# Designing a nanobody against the KH-like domain of Der

Target, the KH-like domain of the GTPase Der from Heliobacterium modesticaldum: RRISTSVLNELLADIQRVTPAPTDRGRRLKILFVTQTAVKPPTFVFFVNDEDLFHFSYRRHVENRFRETFGFEGVPMRFFIRERE

Starting nanobody: QVQLVESGGGLVQAGGSLRLACIASGRNSSGMDYAWFRQAPGKEREFVAAIDADEDSTYYGESVKGRFTISRDNAKNTVYLQMNRLKPEDTAVYFCAAVRLIEDDDGPDDVEDFWGQGTQVTVSS

Co-folded model of the target and the binder:
């Protein structure tokens, strides 16, 4: 199942508004954009301000919100994190 | 390998328009998801607009919504950013980015991202 880029980014904006990432070393993760690149398994690419700020606990929170919202409970998903070097 | 080349930047007066192009070349360069980002001096990168590979679903950053339009021409392997009603605050280097899936025998293995060198847009008052 492919989810449109607009729907993904609306959810992403809501996740960050409701539960902002914790700060690390005076900086906060900002997830700038997400898109789905595959459906088998569902595969998402996140563009972020700093990959090192995307800590495991916040990543799991985002993953759980995606599973809940789009009906992927128990579905293996792949998440890739990218930043412009 | 995929190369992205931006063009169409330049100097424009406030209220004017520019159209940026991002031309993709190289093996397996069709069917990618694209996004535009921008970065002004002394500021963090900002997401501008995106278009996905399939249904041309678009998404815009809040600061450009209603003024910028992203589109694609698959025959030319080109993504466009039409920028209208430009403001001095739009002054930045604009970067095109794309993502490609890497698959092996077991399905998706990794993703590749590609970035252009950027094109300068300067909006004078």
């Amino acid at each position: 199942r492919r989810i449109s880029t607009s729907v993904l980014n609306e959810l992403l904006a809501d996740i960050q508004r409701v539960t902002p990432a914790p700060t690390d070393r005076g900086r906060r993760l900002k997830i700038l954009f997400v898109t789905q690149t595959a459906v088998k398994p569902p595969t998402f690419v996140f563009f972020v301000n700093d990959e090192d700020l995307f800590h495991f606990s916040y990543r799991r929170h985002v993953e759980n919100r995606f599973r809940e919202t789009f009906g992927f409970e128990g579905v293996p998903m792949r998440f890739f994190i990218r930043e412009r070097e | 390998q995929v190369q992205l080349v931006e063009s169409g930047g330049g100097l424009v007066q406030a209220g004017g328009s520019l159209r940026l192009a991002c031309i993709a070349s190289g093996r397996n360069s069709s069917g990618m998801d694209y996004a535009w980002f921008r970065q002004a001096p002394g500021k963090e990168r900002e997401f501008v607009a995106a278009i996905d590979a399939d249904e041309d679903s678009t998404y815009y950053g809040e600061s450009v919504k209603g003024r910028f339009t992203i589109s694609r021409d698959n025959a030319k392997n080109t993504v466009y950013l039409q920028m209208n009603r430009l403001k001095p605050e739009d002054t930045a280097v604009y970067f095109c980015a794309a993502v490609r899936l890497i698959e092996d025998d077991d399905g998706p293995d990794d993703v590749e991202d590609f970035w252009g060198q950027g094109t300068q847009v300067t909006v004078s008052s």

The site spans a strand surface of the target, including Phe33, Thr37, Val45, Phe47 and Arg82, and a helix carrying Thr5, Ser6 and Asn9. Numbering is sequential along each chain and follows no antibody scheme.

Every structure and effect on binding here is a computer prediction, and none is measured. Each round makes substitutions in the binder and compares the result with the reference, the best design so far.

## The binding loops across the site

Problem 1. Ser57 in CDR2 hydrogen-bonds to the backbone of target Ser6, and Asp113 in CDR3 packs on target Phe47 and Arg82, forming a salt bridge with the latter. Would p.Ser57Lys + p.Asp113Gln disrupt binding?

Solution. Yes, predicted binding weakens. Lys57 only grazes target Ser4, while Gln113 keeps just the packing on Arg82. Losing the charge pair plausibly contributes.

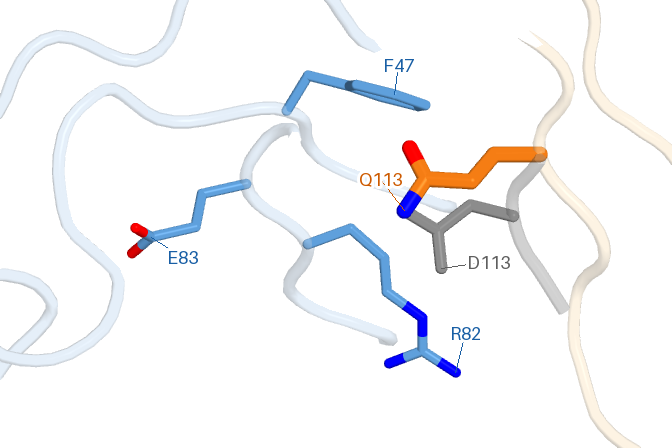
p.Asp113Gln near target Phe47 and Arg82, with the old side chain gray, the new one orange and target residues blue. Dashes in these pictures mark polar contacts in a single prediction; the text goes by what most predictions agree on, which may be fewer bonds.

Problem 2. Thr58 in CDR2 brushes target Ser6. In CDR3, Asp109 brushes target Phe80, and Val111 packs on target Val45 and Phe80, its backbone bonding to Arg82. Is p.Thr58Arg + p.Asp109Tyr + p.Val111Phe likely to hurt the interaction?

Solution. Yes, it likely hurts badly, and no reliable complex emerges. All three side chains grow, and Phe111 may overfill a space that suits valine.

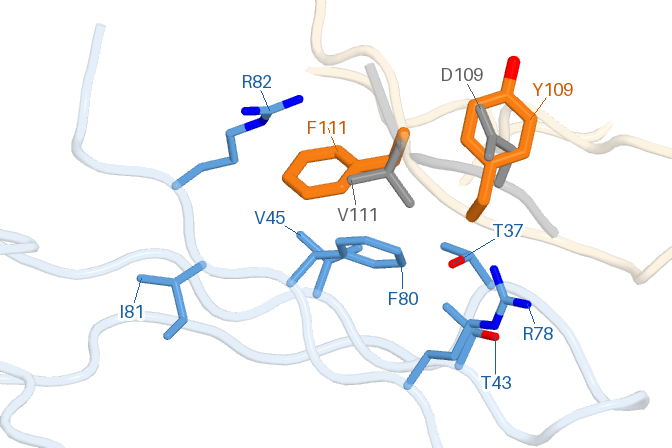
p.Val111Phe and p.Asp109Tyr near target Val45, Arg78 and Phe80.

Problem 3. Ala35 in CDR1 rests on target Phe33, and Asp109 grazes target Phe80. Does p.Ala35Glu + p.Asp109Trp sacrifice binding strength?

Solution. Yes, predicted strength falls sharply, and the binder's placement becomes uncertain. Burying a carboxylate against an aromatic ring is probably costly, though the bulky tryptophan could also be responsible.

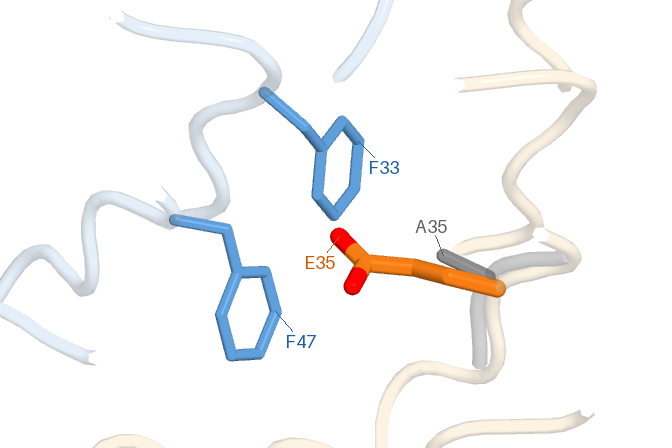
p.Ala35Glu, overlaid on the reference pose, near target Phe33 and Phe47.

Problem 4. Asp33 in CDR1 packs on and hydrogen-bonds to target Thr35, and Asp54 in CDR2 forms a salt bridge with target Arg2. Can you say whether p.Asp33Phe + p.Asp54Glu raises binding?

Solution. It doesn't; predicted binding is about flat, and the reference stays. Binder Phe33 packs on target Phe33 and Thr35, but Glu54 finds no steady partner, and binder Asp52 and Ser57 lose backbone bonds to the target helix. New packing may offset the polar losses.

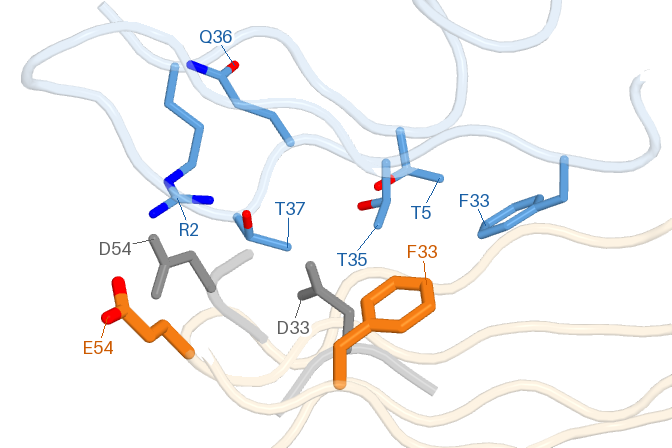
p.Asp33Phe and p.Asp54Glu near target Arg2, Phe33 and Thr35.

Problem 5. In CDR3, Val99 packs on target Thr37, Val45 and Phe47, and Leu101 on target Ala38. Pro108 lies against target Lys40 and Pro41, its backbone bonding to Arg78. Would p.Val99Arg + p.Leu101Gln + p.Pro108Glu disrupt binding?

Solution. Yes, severely in the prediction, which yields no dependable pose. Three nonpolar side chains turn polar or charged, and arginine seems especially ill suited to the hydrophobic patch beneath position 99.

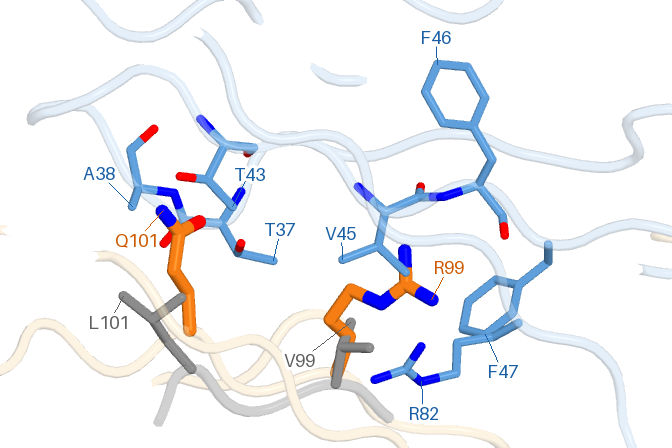
p.Val99Arg and p.Leu101Gln, overlaid on the reference pose, near target Ala38, Val45 and Phe47.

Problem 6. Ser57 bonds to the backbone of target Ser6, and Asp110 in CDR3 pairs with target Arg82. Could you tell me whether p.Ser57Tyr + p.Asp110Gly is likely to hurt the interaction?

Solution. Yes, it likely hurts greatly. With no trustworthy pose, the cause is unclear: tyrosine may crowd the target helix, or glycine may loosen CDR3.

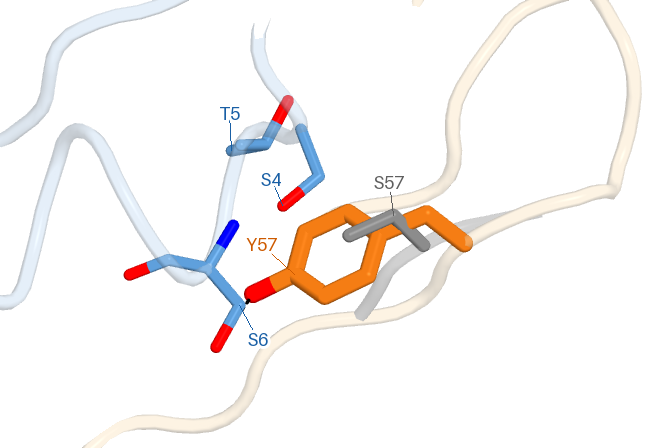
p.Ser57Tyr near target Ser4, Thr5 and Ser6.

## CDR3 beside target Thr37 and Ala38

Problem 7. Ser29 in CDR1 has no steady target contact, and Leu101 packs on target Ala38. Does p.Ser29Val + p.Leu101Tyr sacrifice binding strength?

Solution. No, predicted strength improves, and this becomes the reference. Tyr101 covers target Thr37 as well as Ala38, while Val29 stays out of contact, so the broad ring is the likelier cause. The gain comes despite the loss of Ser57's hydrogen bond to the target.

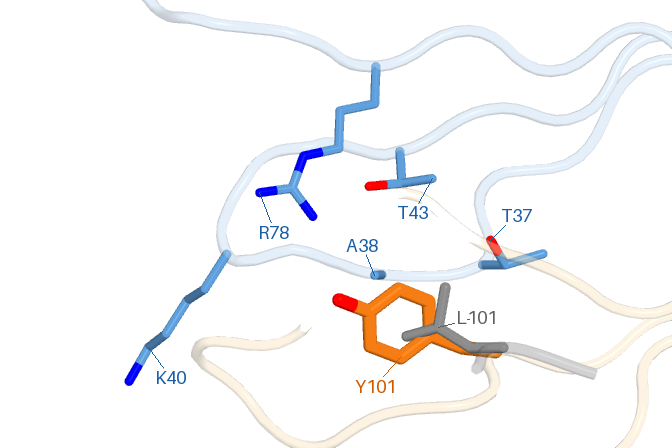
p.Leu101Tyr near target Thr37 and Ala38.

Problem 8. Tyr101 covers target Thr37 and Ala38, and Asp110 pairs with target Arg82. Can you say whether p.Tyr101Ile + p.Asp110Glu raises binding?

Solution. It doesn't; it lowers predicted binding. Ile101 keeps Thr37 but trades Ala38 for target Phe80, and Glu110 merely grazes Phe80, without a salt bridge. A branched side chain may cover this surface less well than a flat ring.

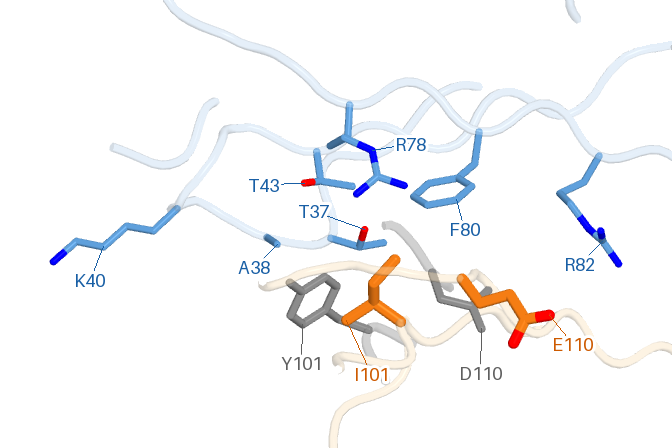
p.Tyr101Ile and p.Asp110Glu near target Thr37, Ala38, Phe80 and Arg82.

Problem 9. Ala50 in CDR2 packs on target Phe33, and Asp109 lightly touches target Arg78 and Phe80. Would p.Ala50Phe + p.Asp109Trp disrupt binding?

Solution. Yes, predicted binding drops steeply, with no convincing pose. Position 50 may lack room for a ring. Trp109 also appears in round 3, however, and could account for both results.

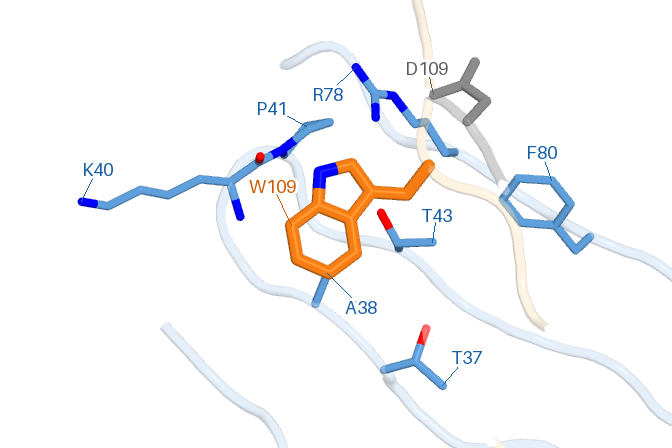
p.Asp109Trp, overlaid on the reference pose, near target Arg78 and Phe80.

Problem 10. Gly107 in CDR3 has no steady partner, and Asp113 lies on target Phe47 while pairing with Arg82. Is p.Gly107Ala + p.Asp113Tyr likely to hurt the interaction?

Solution. Yes, it likely hurts a great deal, and the complex cannot be placed reliably. Tyrosine removes the charge that complements Arg82, and alanine may restrict a turn in the loop.

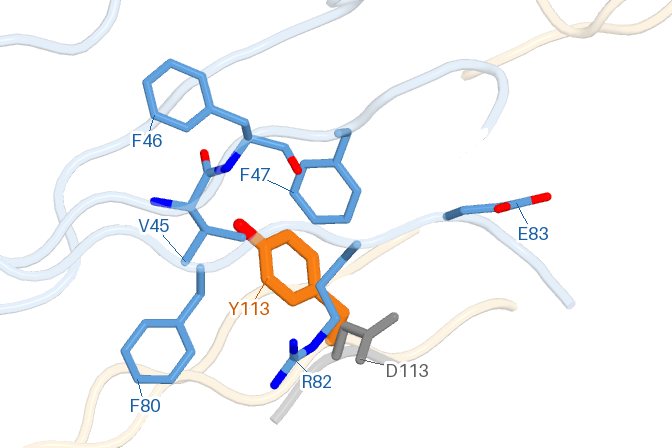
p.Asp113Tyr, overlaid on the reference pose, near target Phe47 and Arg82.

Problem 11. Asp33 packs on and bonds to target Thr35 and, in this reference, pairs with target Arg2. Tyr101 covers target Thr37 and Ala38. Does p.Asp33Asn + p.Tyr101Phe sacrifice binding strength?

Solution. No, predicted strength improves, making this the reference. Asn33 gives up the salt bridge but keeps the Thr35 bond and adds one to the backbone of target Gln36, which an amide can do as a donor. Phe101 extends its packing to target Thr43. Either substitution could supply the gain.

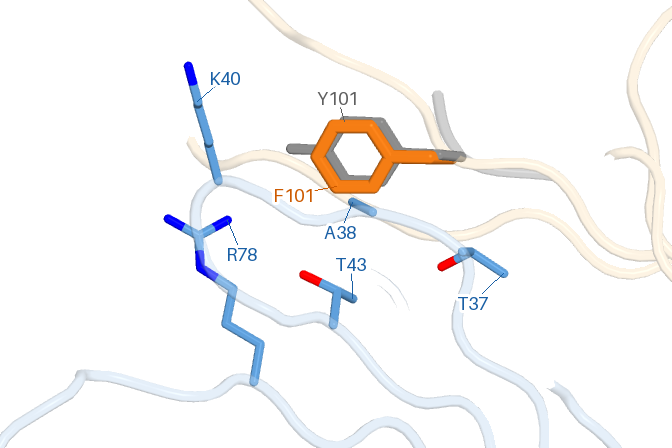
p.Tyr101Phe near target Thr37, Ala38 and Thr43.

Problem 12. Ala35 rests on target Phe33, Tyr59 in CDR2 on target Ser6 and Asn9, and Phe101 on target Thr37, Ala38 and Thr43. Can you say whether p.Ala35Ser + p.Tyr59Asn + p.Phe101Trp raises binding?

Solution. It doesn't; it greatly lowers predicted binding. Ser35 still meets Phe33, but Asn59 loses Ser6. Trp101 leaves Thr43 and reaches target Arg2, Gln36 and Val39, suggesting that the larger ring sits differently. Touching more residues need not mean fitting better.

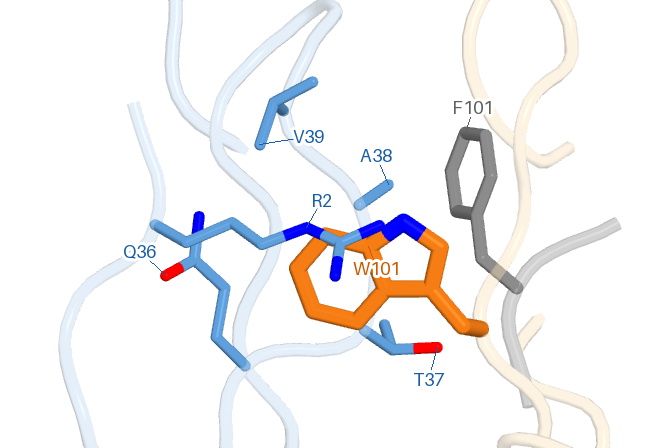
p.Phe101Trp, with the old binder overlaid on the new pose, near target Arg2, Gln36, Thr37 and Val39.

## The target's strands, helix and Arg78

Problem 13. Val99 packs on target Thr37, Val45 and Phe47, and Asp109 now packs on target Arg78 and forms a salt bridge with it. Would p.Val99Ile + p.Asp109Asn disrupt binding?

Solution. Yes, predicted binding declines. Ile99 loses Thr37, and Asn109 holds Arg78 only through a backbone hydrogen bond. Even one extra carbon may spoil the fit at 99, although the pair does not isolate that effect.

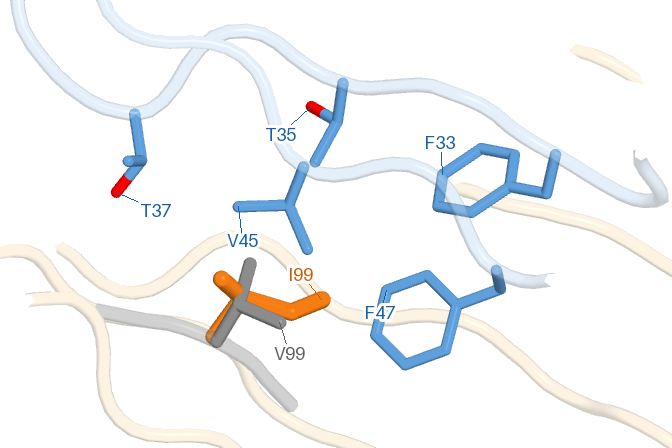
p.Val99Ile near target Thr37, Val45 and Phe47.

Problem 14. Tyr59 lies on target Ser6 and Asn9, and Phe101 on target Thr37, Ala38 and Thr43. Could you tell me whether p.Tyr59Gly + p.Phe101Tyr is likely to hurt the interaction?

Solution. Yes, it likely does. Tyr101 keeps the same partners, whereas Gly59 only skims Ser6. Lost packing against the target helix is the more probable cause.

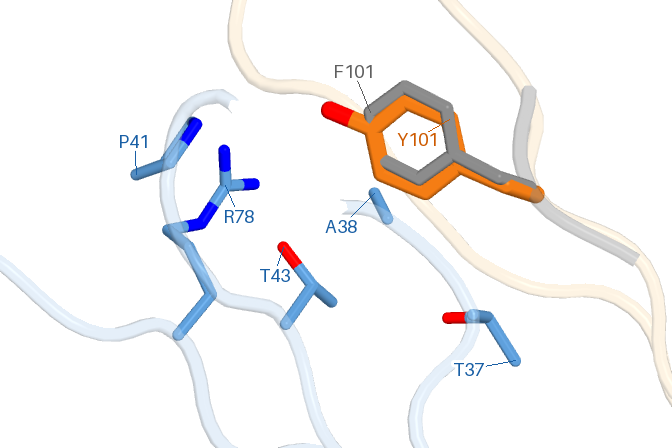
p.Phe101Tyr near target Thr37, Ala38 and Thr43.

Problem 15. Pro108 now only brushes target Arg78. Val111 packs on target Val45 and Phe80, its backbone bonding to Arg82. Does p.Pro108Phe + p.Val111Thr sacrifice binding strength?

Solution. Yes, predicted strength is sacrificed. The contacts do not explain it: Phe108 still brushes Arg78, and Thr111 keeps valine's partners while adding a hydrogen bond to target Thr37. Burying a hydroxyl or losing proline's rigidity may carry a cost.

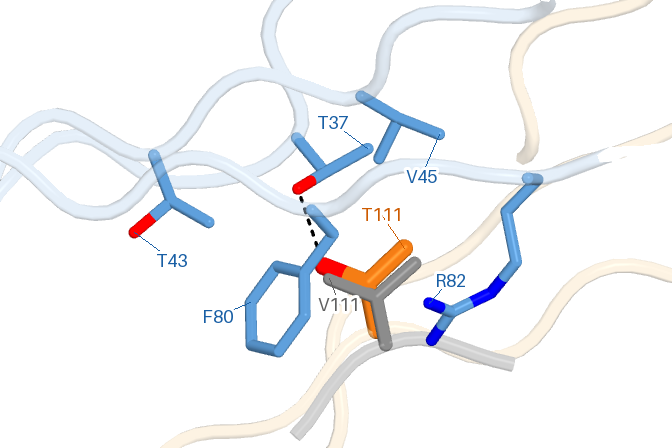
p.Val111Thr near target Thr37, Val45 and Phe80.

Problem 16. Val99 sits on target Thr37, Val45 and Phe47, and Asp113 lies on that same Phe47 while pairing with target Arg82. Can you say whether p.Val99Ile + p.Asp113Asn raises binding?

Solution. It doesn't; predicted binding is much lower. Ile99 loses Val45 this time, and Asn113 keeps its packing but offers Arg82 a hydrogen bond in place of the salt bridge. Since asparagine nearly matches aspartate in shape, charge probably matters here, consistent with rounds 1 and 10.

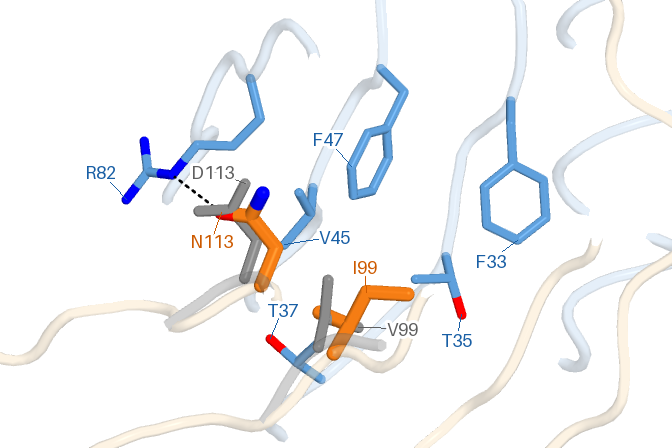
p.Val99Ile and p.Asp113Asn near target Val45, Phe47 and Arg82.

Problem 17. Glu55 in CDR2 has no steady partner, and Phe101 covers target Thr37, Ala38 and Thr43. Would p.Glu55Asp + p.Phe101Gly disrupt binding?

Solution. Yes, predicted binding is weaker. Asp55 stays out of contact and Gly101 hardly reaches Thr37, so the missing ring is the likely reason.

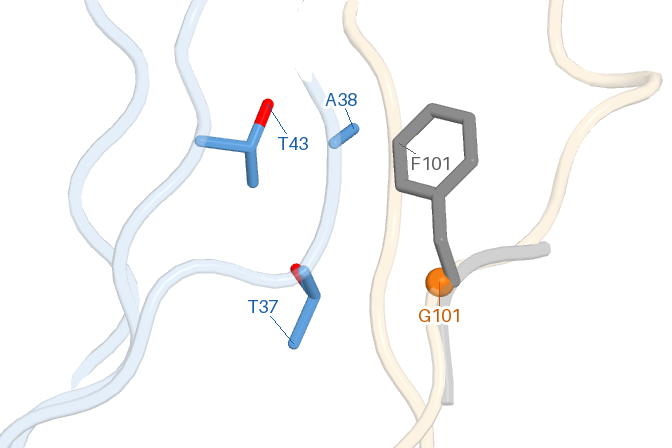
p.Phe101Gly near target Thr37, Ala38 and Thr43.

Problem 18. Tyr59 packs on target Ser6 and Asn9, Phe101 covers target Thr37, Ala38 and Thr43, and Asp109 pairs with target Arg78. Is p.Tyr59Ser + p.Phe101Pro + p.Asp109Asn likely to hurt the interaction?

Solution. Yes, it likely hurts. Ser59 loses Asn9, while Pro101 and Asn109 make only glancing contacts. New interactions elsewhere, including a backbone bond from binder Ile102 to target Thr37, apparently cannot make up for the two lost rings.

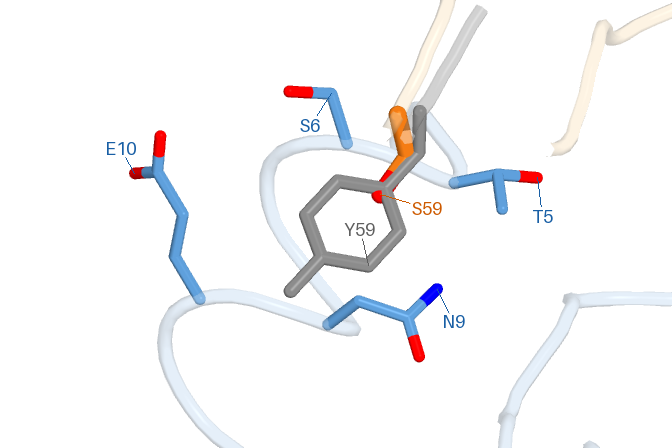
p.Tyr59Ser near target Ser6 and Asn9.

Problem 19. Phe101 covers target Thr37, Ala38 and Thr43, Asp106 in CDR3 has no steady partner, and Asp109 pairs with target Arg78. Does p.Phe101Tyr + p.Asp106Ser + p.Asp109Gly sacrifice binding strength?

Solution. No, predicted strength improves, and this becomes the reference. Tyr101 keeps the packing and hydrogen-bonds to Arg78, as does the backbone of Gly109, while Ser106 stays out of contact. The salt bridges of Asp109 and Asp110 both disappear. Tyr101 lacks the Arg78 bond in round 14, so removing the aspartate side chain at 109 may give it access.

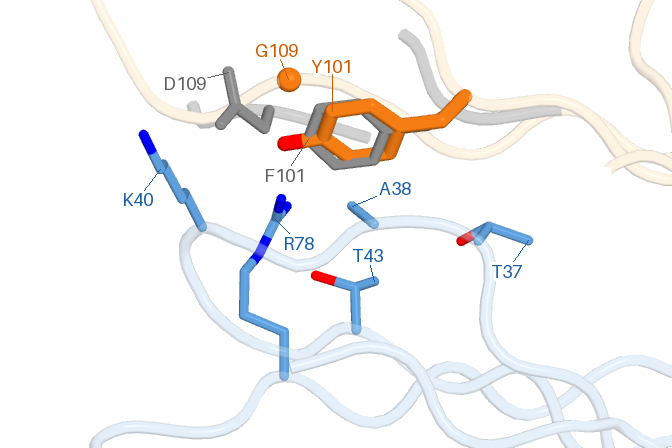
p.Phe101Tyr and p.Asp109Gly near target Thr37, Thr43 and Arg78.

## The whole interface

The best design comes from round 19 and carries p.Ser29Val + p.Asp33Asn + p.Leu101Tyr + p.Asp106Ser + p.Asp109Gly. Its interface is modelled with confidence, and its predicted binding is far better than the starting nanobody's.

Final sequence: QVQLVESGGGLVQAGGSLRLACIASGRNVSGMNYAWFRQAPGKEREFVAAIDADEDSTYYGESVKGRFTISRDNAKNTVYLQMNRLKPEDTAVYFCAAVRYIEDDSGPGDVEDFWGQGTQVTVSS

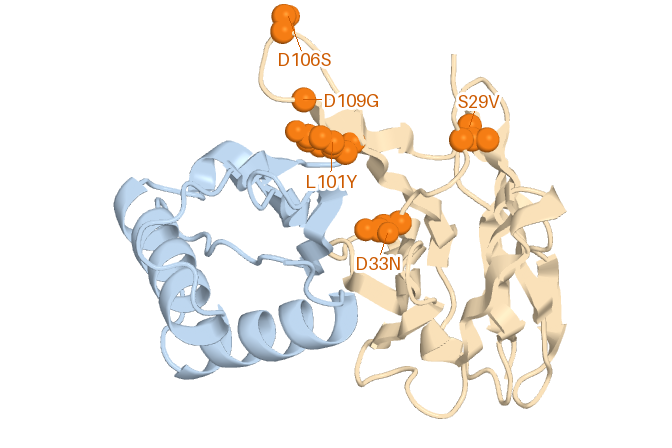
The final complex, with the target pale blue, the binder pale orange and side chains that differ from the start as orange spheres.

Because substitutions always come in groups, preferences at single positions are inferences. The predictions favor a close nonpolar fit on the target's strands: alanine at binder positions 35 and 50 against target Phe33, and valine at 99 and 111 over target Val45. Binder framework residues Phe37, Phe47 and Trp115, never varied, pack on this same surface.

Around that core, they favor tyrosine or phenylalanine at binder position 101 over target Thr37, Ala38 and Thr43, and binder Tyr59 against the helix. The preferred polar contacts are binder Asp113 with target Arg82, Asn33 with target Thr35 and Gln36, and Tyr101 and Gly109 with target Arg78. Binder Asp52 and Asp54 hold target Thr5 and Arg2, while the salt bridges from 33, 109 and 110 appear dispensable.

The predictions disfavor designs that add charge or bulk to the core, put large rings at 109, shrink 59, neutralize 113, or give 101 either tryptophan or a nonaromatic side chain.